Design review: a nanobody against an MmcQ-like protein

Target, an MmcQ-like protein: MLTEERFCKLALGFPEAVQSGHFDVTDFRVRGKIFATLRPKDGRAVVKLSPDEQRLLMETAAGQFEPIPGSWGQRGWTRVVLDMADEASVRHAMAMGWRSVAPKTLLQAAP

Starting nanobody, numbered sequentially along the chain: QVQLVESGGGLVQAGGSLRLSCAASGYTGDIALVGWFRQAPGKEREGVAAMFLEDEYTLYADSVKGRFTISRDKGKNTVYLQMDSLKPEDTATYYCAALTDFTDNPGDLQWGQGTQVTVSS

This is the structural model for those sequences.
Amino acid sequence: MLTEERFCKLALGFPEAVQSGHFDVTDFRVRGKIFATLRPKDGRAVVKLSPDEQRLLMETAAGQFEPIPGSWGQRGWTRVVLDMADEASVRHAMAMGWRSVAPKTLLQAAP
Amino acid sequence: QVQLVESGGGLVQAGGSLRLSCAASGYTGDIALVGWFRQAPGKEREGVAAMFLEDEYTLYADSVKGRFTISRDKGKNTVYLQMDSLKPEDTATYYCAALTDFTDNPGDLQWGQGTQVTVSS
């Protein structure tokens, strides 16, 4: 089980991650690009994955991840099932999302 | 530009063991993640195991937990899948896939060519 508060803390722990908002959705960005989102109060937590990464995690971390509905889910945007998710699995999923949108110079500087 | 080469597949009797290797070649920096997938005839490709190389955090599909073990050789860019207590249901083409920093499509996995595993009863 992972709380919304803990989800936010994990996202903000990545290099240069910033919190931003649009309407009632919080998003987490690195240099302008979104790697995770949270809609408070309805529990919708989402991480950005590729379709291949999404399939891998859905199958090797069963019950913790599911695609969001529609074409965005088919593109790899993935709901974190907060009630079932463990923190380590979510942190690694977020790291994949962060790496997918972070500029190469930041990846080379990251410990 | 990373090339992944699987090896270690073959024909084995039920209850037997095989060890698959996934070797990365064609220079570059670090690999963040290695995953193993498999595809049986007439079925969709499915994820089997994953290792995040930074901290060696591992994940396994429920169907292989306790029988398969993913590991790595820290001196090489090589990841292994030890497959014990093999069943006919494990028959498939096994693919390794890797997340690297050197792809034109960030976040996409780089795939090997696959190695066949056939488990006879």
């Amino acid at each position: 089980m992972l709380t919304e508060e803990r989800f936010c803390k994990l996202a903000l722990g990545f290099p240069e991650a910033v919190q931003s908002g649009h309407f009632d959705v919080t998003d987490f960005r690195v240099r302008g690009k979104i790697f995770a989102t949270l809609r408070p109060k309805d529990g919708r937590a989402v991480v950005k994955l590729s379709p291949d990464e999404q399939r891998l995690l859905m199958e090797t971390a069963a019950g913790q991840f599911e695609p969001i509905p529609g074409s965005w889910g088919q593109r790899g945007w993935t709901r974190v099932v907060l009630d079932m998710a463990d923190e380590a699995s979510v942190r690694h999923a977020m790291a994949m999302g962060w790496r997918s949108v972070a500029p190469k110079t930041l990846l080379q500087a990251a410990p | 530009q990373v090339q992944l080469v699987e090896s270690g597949g073959g024909l084995v009797q039920a209850g037997g063991s095989l060890r698959l290797s996934c070797a990365a070649s064609g220079y570059t920096g670090d690999i963040a993640l290695v995953g193993w997938f498999r595809q049986a005839p007439g079925k969709e490709r499915e994820g089997v195991a994953a290792m995040f190389l930074e901290d060696e955090y591992t994940l396994y599909a429920d169907s292989v937990k306790g029988r398969f073990t993913i590991s790595r050789d820290k001196g090489k860019n090589t990841v292994y899948l030890q497959m014990d207590s093999l069943k006919p249901e494990d028959t498939a083409t096994y693919y390794c896939a890797a997340l690297t920093d050197f792809t034109d499509n960030p976040g996409d996995l780089q795939w090997g060519q696959g190695t066949q595993v056939t488990v006879s009863s």

All structures and binding outcomes here are computed predictions, not laboratory measurements.

1. The predicted grip of the G35I and G107R variant on the target loosens sharply. In the starting design, the binder's G35 in CDR1 grazes target L56, and its G107 in CDR3 makes a backbone hydrogen bond to target S50. The variant cannot be placed reliably on the target. Replacing glycines with bulky residues may crowd the interface or strain the backbone. The starting design is kept.

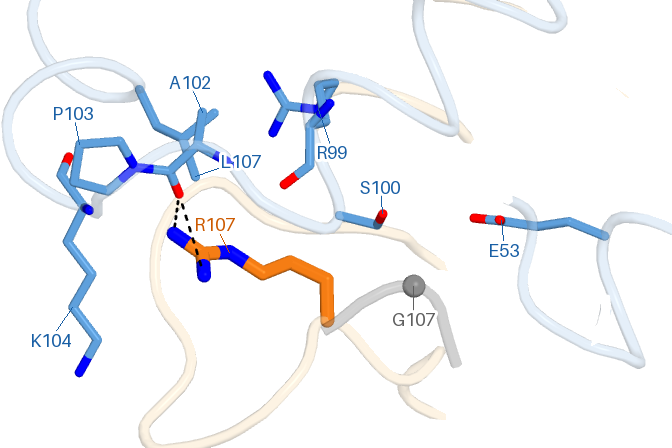
Close-up of G107R, with the old residue in gray, the new one in orange and target residues including E53, R99 and S100 in blue. The close-ups each come from a single predicted structure, whose polar contacts are dashed; a bond that most other predictions lack is treated as absent in the text.

2. With Y57H and L59I, both in CDR2, the binder is predicted to hold the target far less firmly. Its Y57 hydrogen bonds to target D86 and S89 and lies against A88, S89 and H92, while its L59 rests on target T60 and A61. No dependable complex emerges after the change. A smaller, more polar ring or a shifted branch may fit these surfaces poorly, and both mutations are dropped.

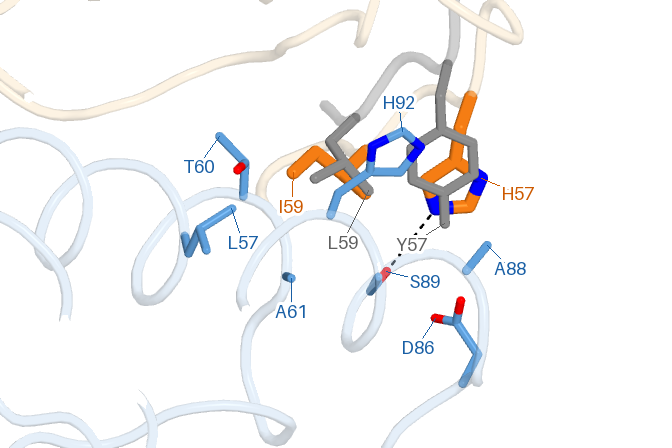
Y57H and L59I, with target residues including T60, A61, D86, S89 and H92.

3. Predicted binding with A32G and D101G worsens. Both binder positions start out engaging target R99, A32 in CDR1 by packing and D101 in CDR3 through a salt bridge. The new G32 has no lasting contact, and G101 only brushes target R99 and L107. Leaving the arginine so poorly supported is a likely cost, and the starting design stays.

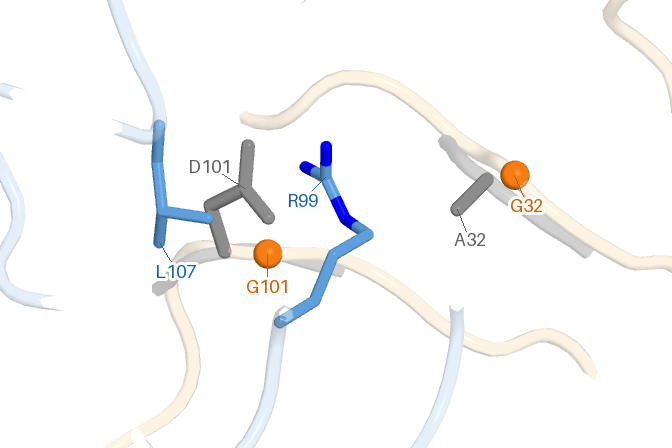
D101G and A32G, with target R99 and L107.

4. If D55N and P106L are introduced, the predicted verdict for binding is essentially no change. In CDR2, N55 keeps the aspartate's hydrogen bond to target H92 but gives up its salt bridge to R91. In CDR3, L106 loses the proline's packing against target S100. Neither lost contact seems essential, but the mutations are not adopted.

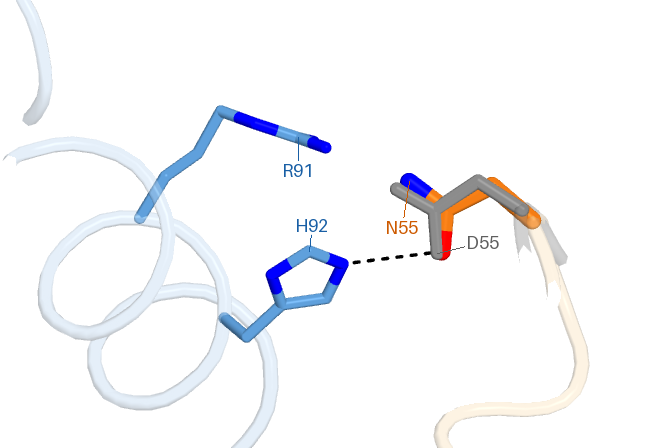
D55N, with target R91 and H92.

5. The L33Y and L109A form of the binder is predicted to grip the target much less tightly. The binder's L33 in CDR1 sits against target L56, and its L109 in CDR3 against target D52. With no trustworthy placement for the variant, the cause is open: tyrosine may be too large for the first site, or alanine too short for the second. Both leucines stay.

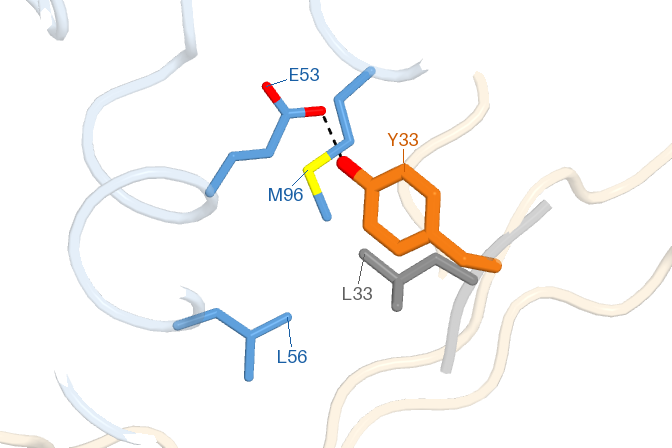
L33Y, with target E53, L56 and M96.

6. For the Y57F and L109F variant, we'd expect binding to be stronger than the starting design's. The binder's F57 gives up the hydrogen bonds to target D86 and S89 yet still lies against A88, S89 and H92, suggesting that the ring matters more than the hydroxyl. Its F109 reaches beyond target D52 to E53 and L56. That broader cover of the helix may explain the gain, though the mutations are not tested apart. This becomes the best design so far.

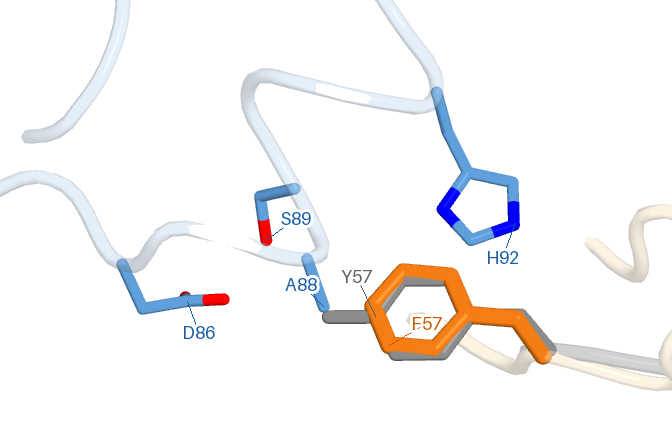
Y57F, with target D86, A88, S89 and H92.

7. The modelled grip of the D101A and F102H variant loosens relative to the best design so far. The binder's A101 cannot form the salt bridge and merely skims target R99 and L107. Its CDR3 neighbour at 102 shifts from target Q108 to L107, and binder L99 comes away from target M96. As in variant 3, a weaker hold on target R99 may contribute. Neither mutation is kept.

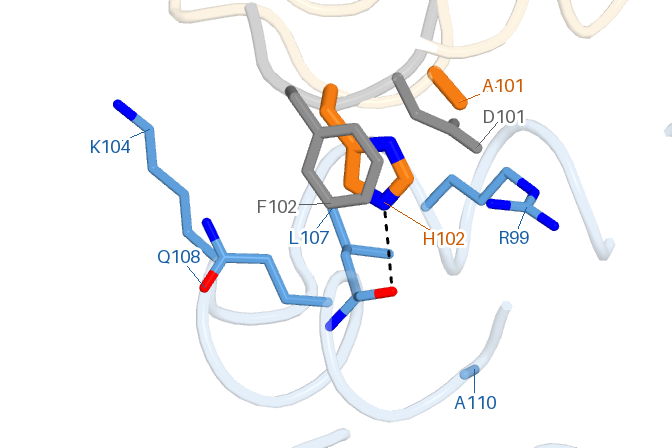
F102H and D101A, with target residues including R99, L107 and Q108.

8. With L59F and F102M, the binder is expected to hold the target much less firmly. Its F59 keeps target T60 and A61 and adds L57, S89 and H92. Its M102 meets target K104 instead of Q108, and binder L99 again leaves target M96. The contacts do not readily explain so large a drop, though the added ring may crowd its neighbours. The pair is discarded.

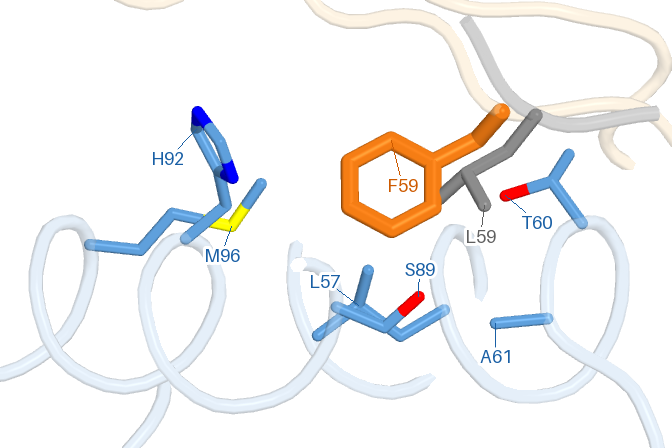
L59F, with target residues including L57, T60, A61, S89 and H92.

9. Computed binding with F52W and F57V worsens greatly. These CDR2 phenylalanines share a target helix, with F52 on target H92 and M96 and F57 on target A88, S89 and H92. The variant finds no convincing bound position. Tryptophan may overfill one site, or valine may leave the other uncovered. The best design so far is unchanged.

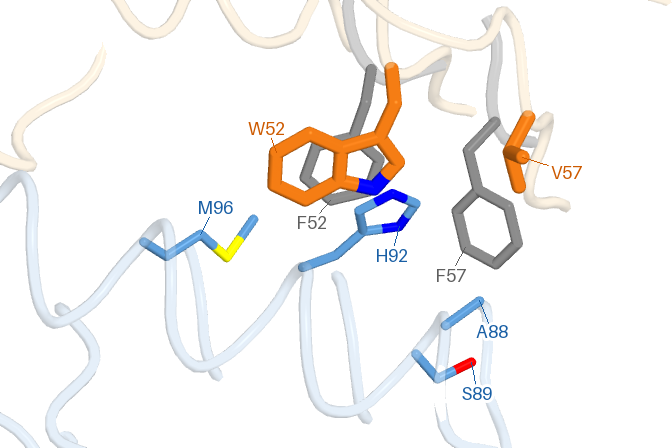
F52W and F57V, with target A88, S89, H92 and M96.

10. If F52I and P106I are introduced, the prediction for binding is severe impairment. The binder's F52 lies on target H92 and M96 and its P106 on target S100, but the mutated complex is too uncertain to read. Since leucine is tolerated at 106 in variant 4, losing the ring at 52 is the likelier cause, although this is not isolated. Both mutations are set aside.

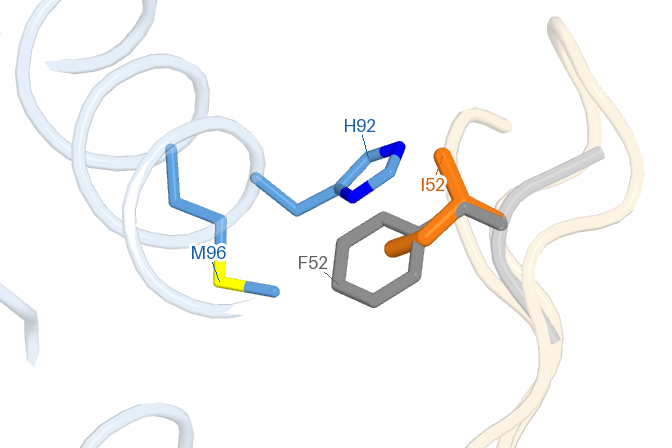
F52I, with target H92 and M96.

11. The A32Y and D55T form of the binder is predicted to grip the target more tightly. By this stage the binder's A32 has no persistent contact, whereas Y32 reaches target R99, and aromatic rings generally pair well with arginine. The binder's T55 keeps the hydrogen bond and packing with target H92. The gain comes despite losing the salt bridge to target R91 and the contact of binder L99 with target M96. Both mutations are carried forward.

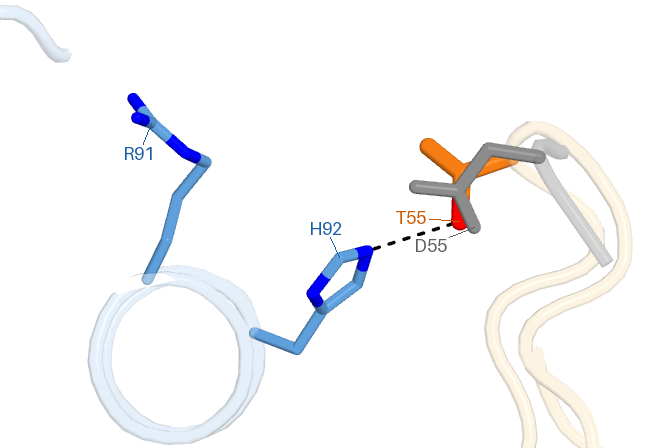
D55T, with target R91 and H92.

12. For the L33R and F57W variant, we'd expect binding to be far weaker than that of the best design so far. The binder's L33 covers target L56 and its F57 covers target A88, S89 and H92, while the variant settles into no reliable arrangement. Arginine would bring a charge to a hydrophobic contact, and tryptophan would need more room. Neither is retained.

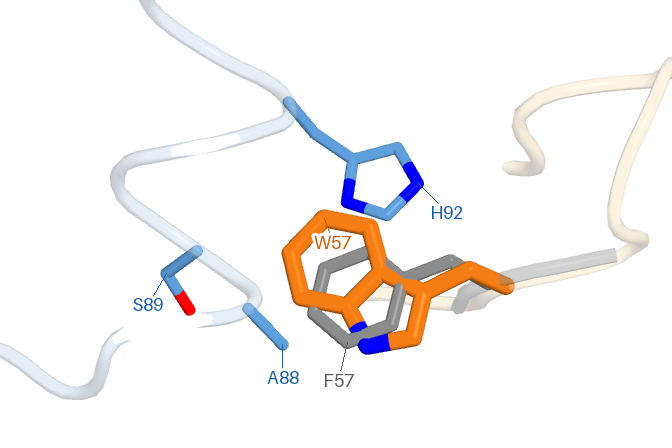
F57W laid onto the earlier design's pose, with target A88, S89 and H92.

13. The computed grip of the T55I and F102W variant loosens greatly. The binder's T55 hydrogen bonds to target H92, and its F102 now lies along target K104, L107 and Q108. The variant's own contacts cannot be trusted. Isoleucine lacks threonine's hydroxyl and tryptophan may be too broad for that helical patch, so either could be responsible. The best design so far stands.

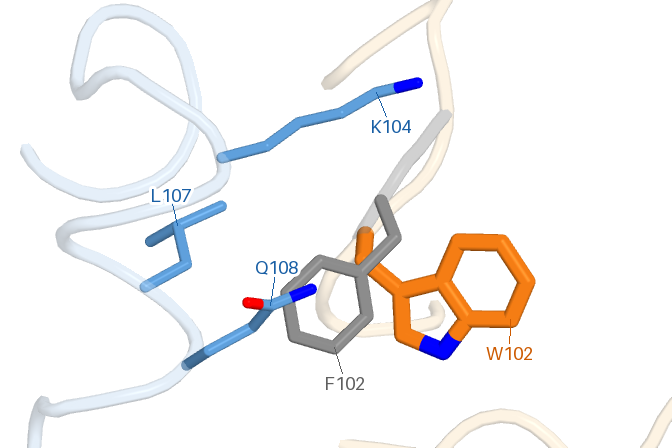
F102W, with target K104, L107 and Q108.

14. With D101T and D108K, both in CDR3, the binder is predicted to hold the target more firmly. Its T101 trades the salt bridge to target R99 for a hydrogen bond and packing, and stays against L107. Its K108 lightly touches target D52, where the aspartate has no stable contact. Binder Y32 gains packing on target M96 and binder F109 a backbone hydrogen bond to target D52, while binder P106 leaves target S100. A neutral polar partner seems sufficient for the arginine, and lysine may suit the acidic surface nearby. The pair enters the best design so far.

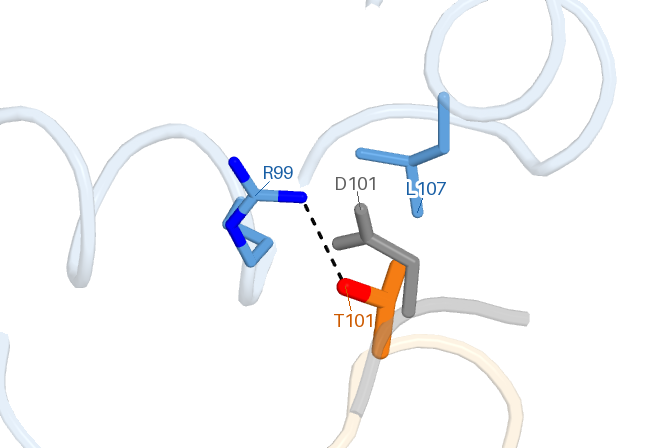
D101T, with target R99 and L107.

15. Modelled binding with F57W and G107R worsens. The binder's W57 meets the same target residues as the phenylalanine. Its R107 keeps the backbone hydrogen bond to target S50 and adds packing on S50, E53 and S100. However, binder E44 loses a salt bridge to target R55, binder Y60 a backbone hydrogen bond to target T60, and binder L99 its packing on target E53. The extra bulk may shift the binder off these contacts. Both mutations are dropped.

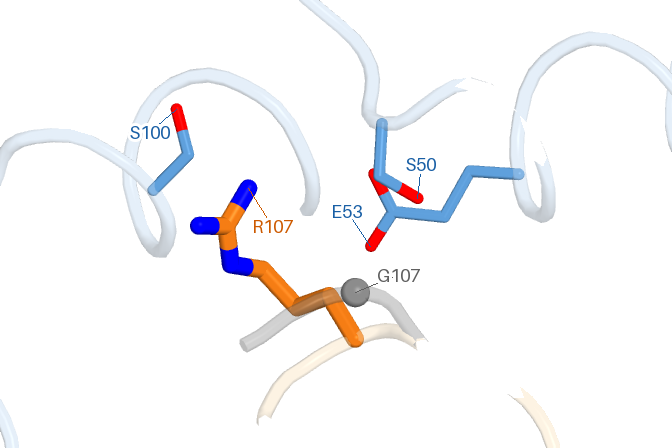
G107R, with target S50, E53 and S100.

16. If Y32M and A50Y are introduced, the expected verdict for binding is a large impairment. The binder's M32 still meets target M96 and R99 but lacks the tyrosine's hydrogen bond to E53. In CDR2, Y50 spreads from target L56 onto L57, T60 and M96. Framework residues R45 and G47 lose their backbone hydrogen bonds to target R55 and E59, binder E46 comes against the like charge of target E59, and binder T55 loses packing on target H92. The larger residue at 50 may push the framework out of position. Neither mutation is adopted.

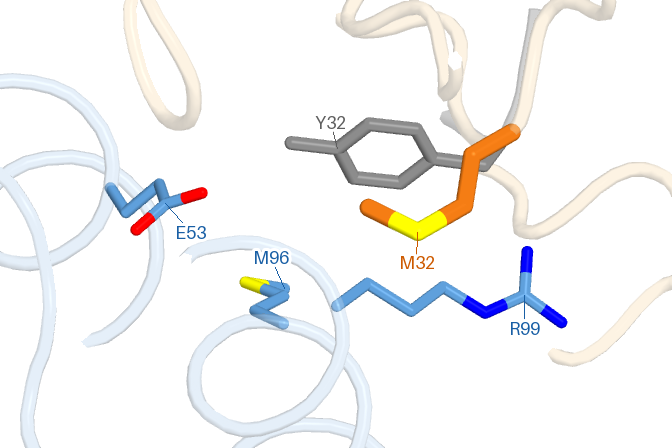
Y32M, with target E53, M96 and R99.

The best design overall is variant 14, carrying A32Y, D55T, Y57F, D101T, D108K and L109F. Its interface is modelled with confidence, and it is predicted to bind far better than the starting design.

Final sequence: QVQLVESGGGLVQAGGSLRLSCAASGYTGDIYLVGWFRQAPGKEREGVAAMFLETEFTLYADSVKGRFTISRDKGKNTVYLQMDSLKPEDTATYYCAALTTFTDNPGKFQWGQGTQVTVSS

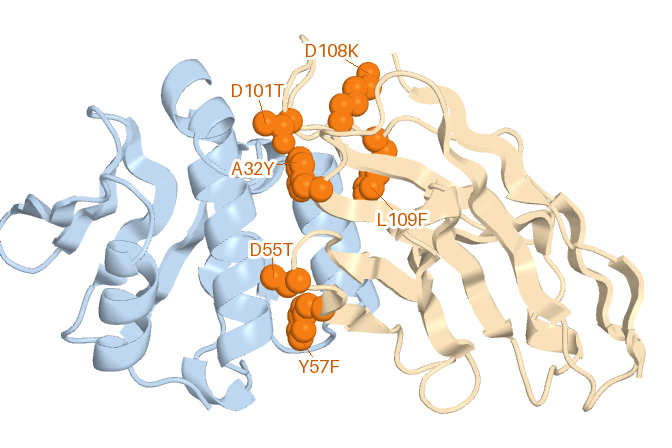
The whole final complex, with the target in pale blue, the binder in pale orange and side chains that differ from the start as orange spheres.

The predictions favor a binder that covers this target's helices with closely fitted hydrophobic side chains, though every variant pairs two mutations, so single-position preferences are inferences. In CDR2, they favor phenylalanine at 52 and 57, around target H92, and leucine at 59, against target T60 and A61. Binder L33, F37, A50 and F109 surround target L56, while binder F102 covers target K104, L107 and Q108.

Target R99 appears best served by tyrosine at binder position 32, which also hydrogen bonds to target E53, and by a small hydrogen-bonding residue such as threonine at binder position 101. Binder position 55 likewise suits a polar partner for target H92. Neither site seems to need an acid, and lysine is accepted at binder position 108. The framework contributes too, through the E44 salt bridge and the backbones of R45, G47 and Y60, which together hold target R55, E59 and T60.

The predictions disfavor enlarging the binder's G35, A50 or G107, replacing its L33 or L59, exchanging its phenylalanines at 52, 57 or 102 for tryptophan or non-aromatic residues, and trimming position 101 to glycine or alanine. Added contact alone is a poor guide: variants 8, 15 and 16 each touch more of the target at a mutated site, lose contact elsewhere and are predicted to bind less well.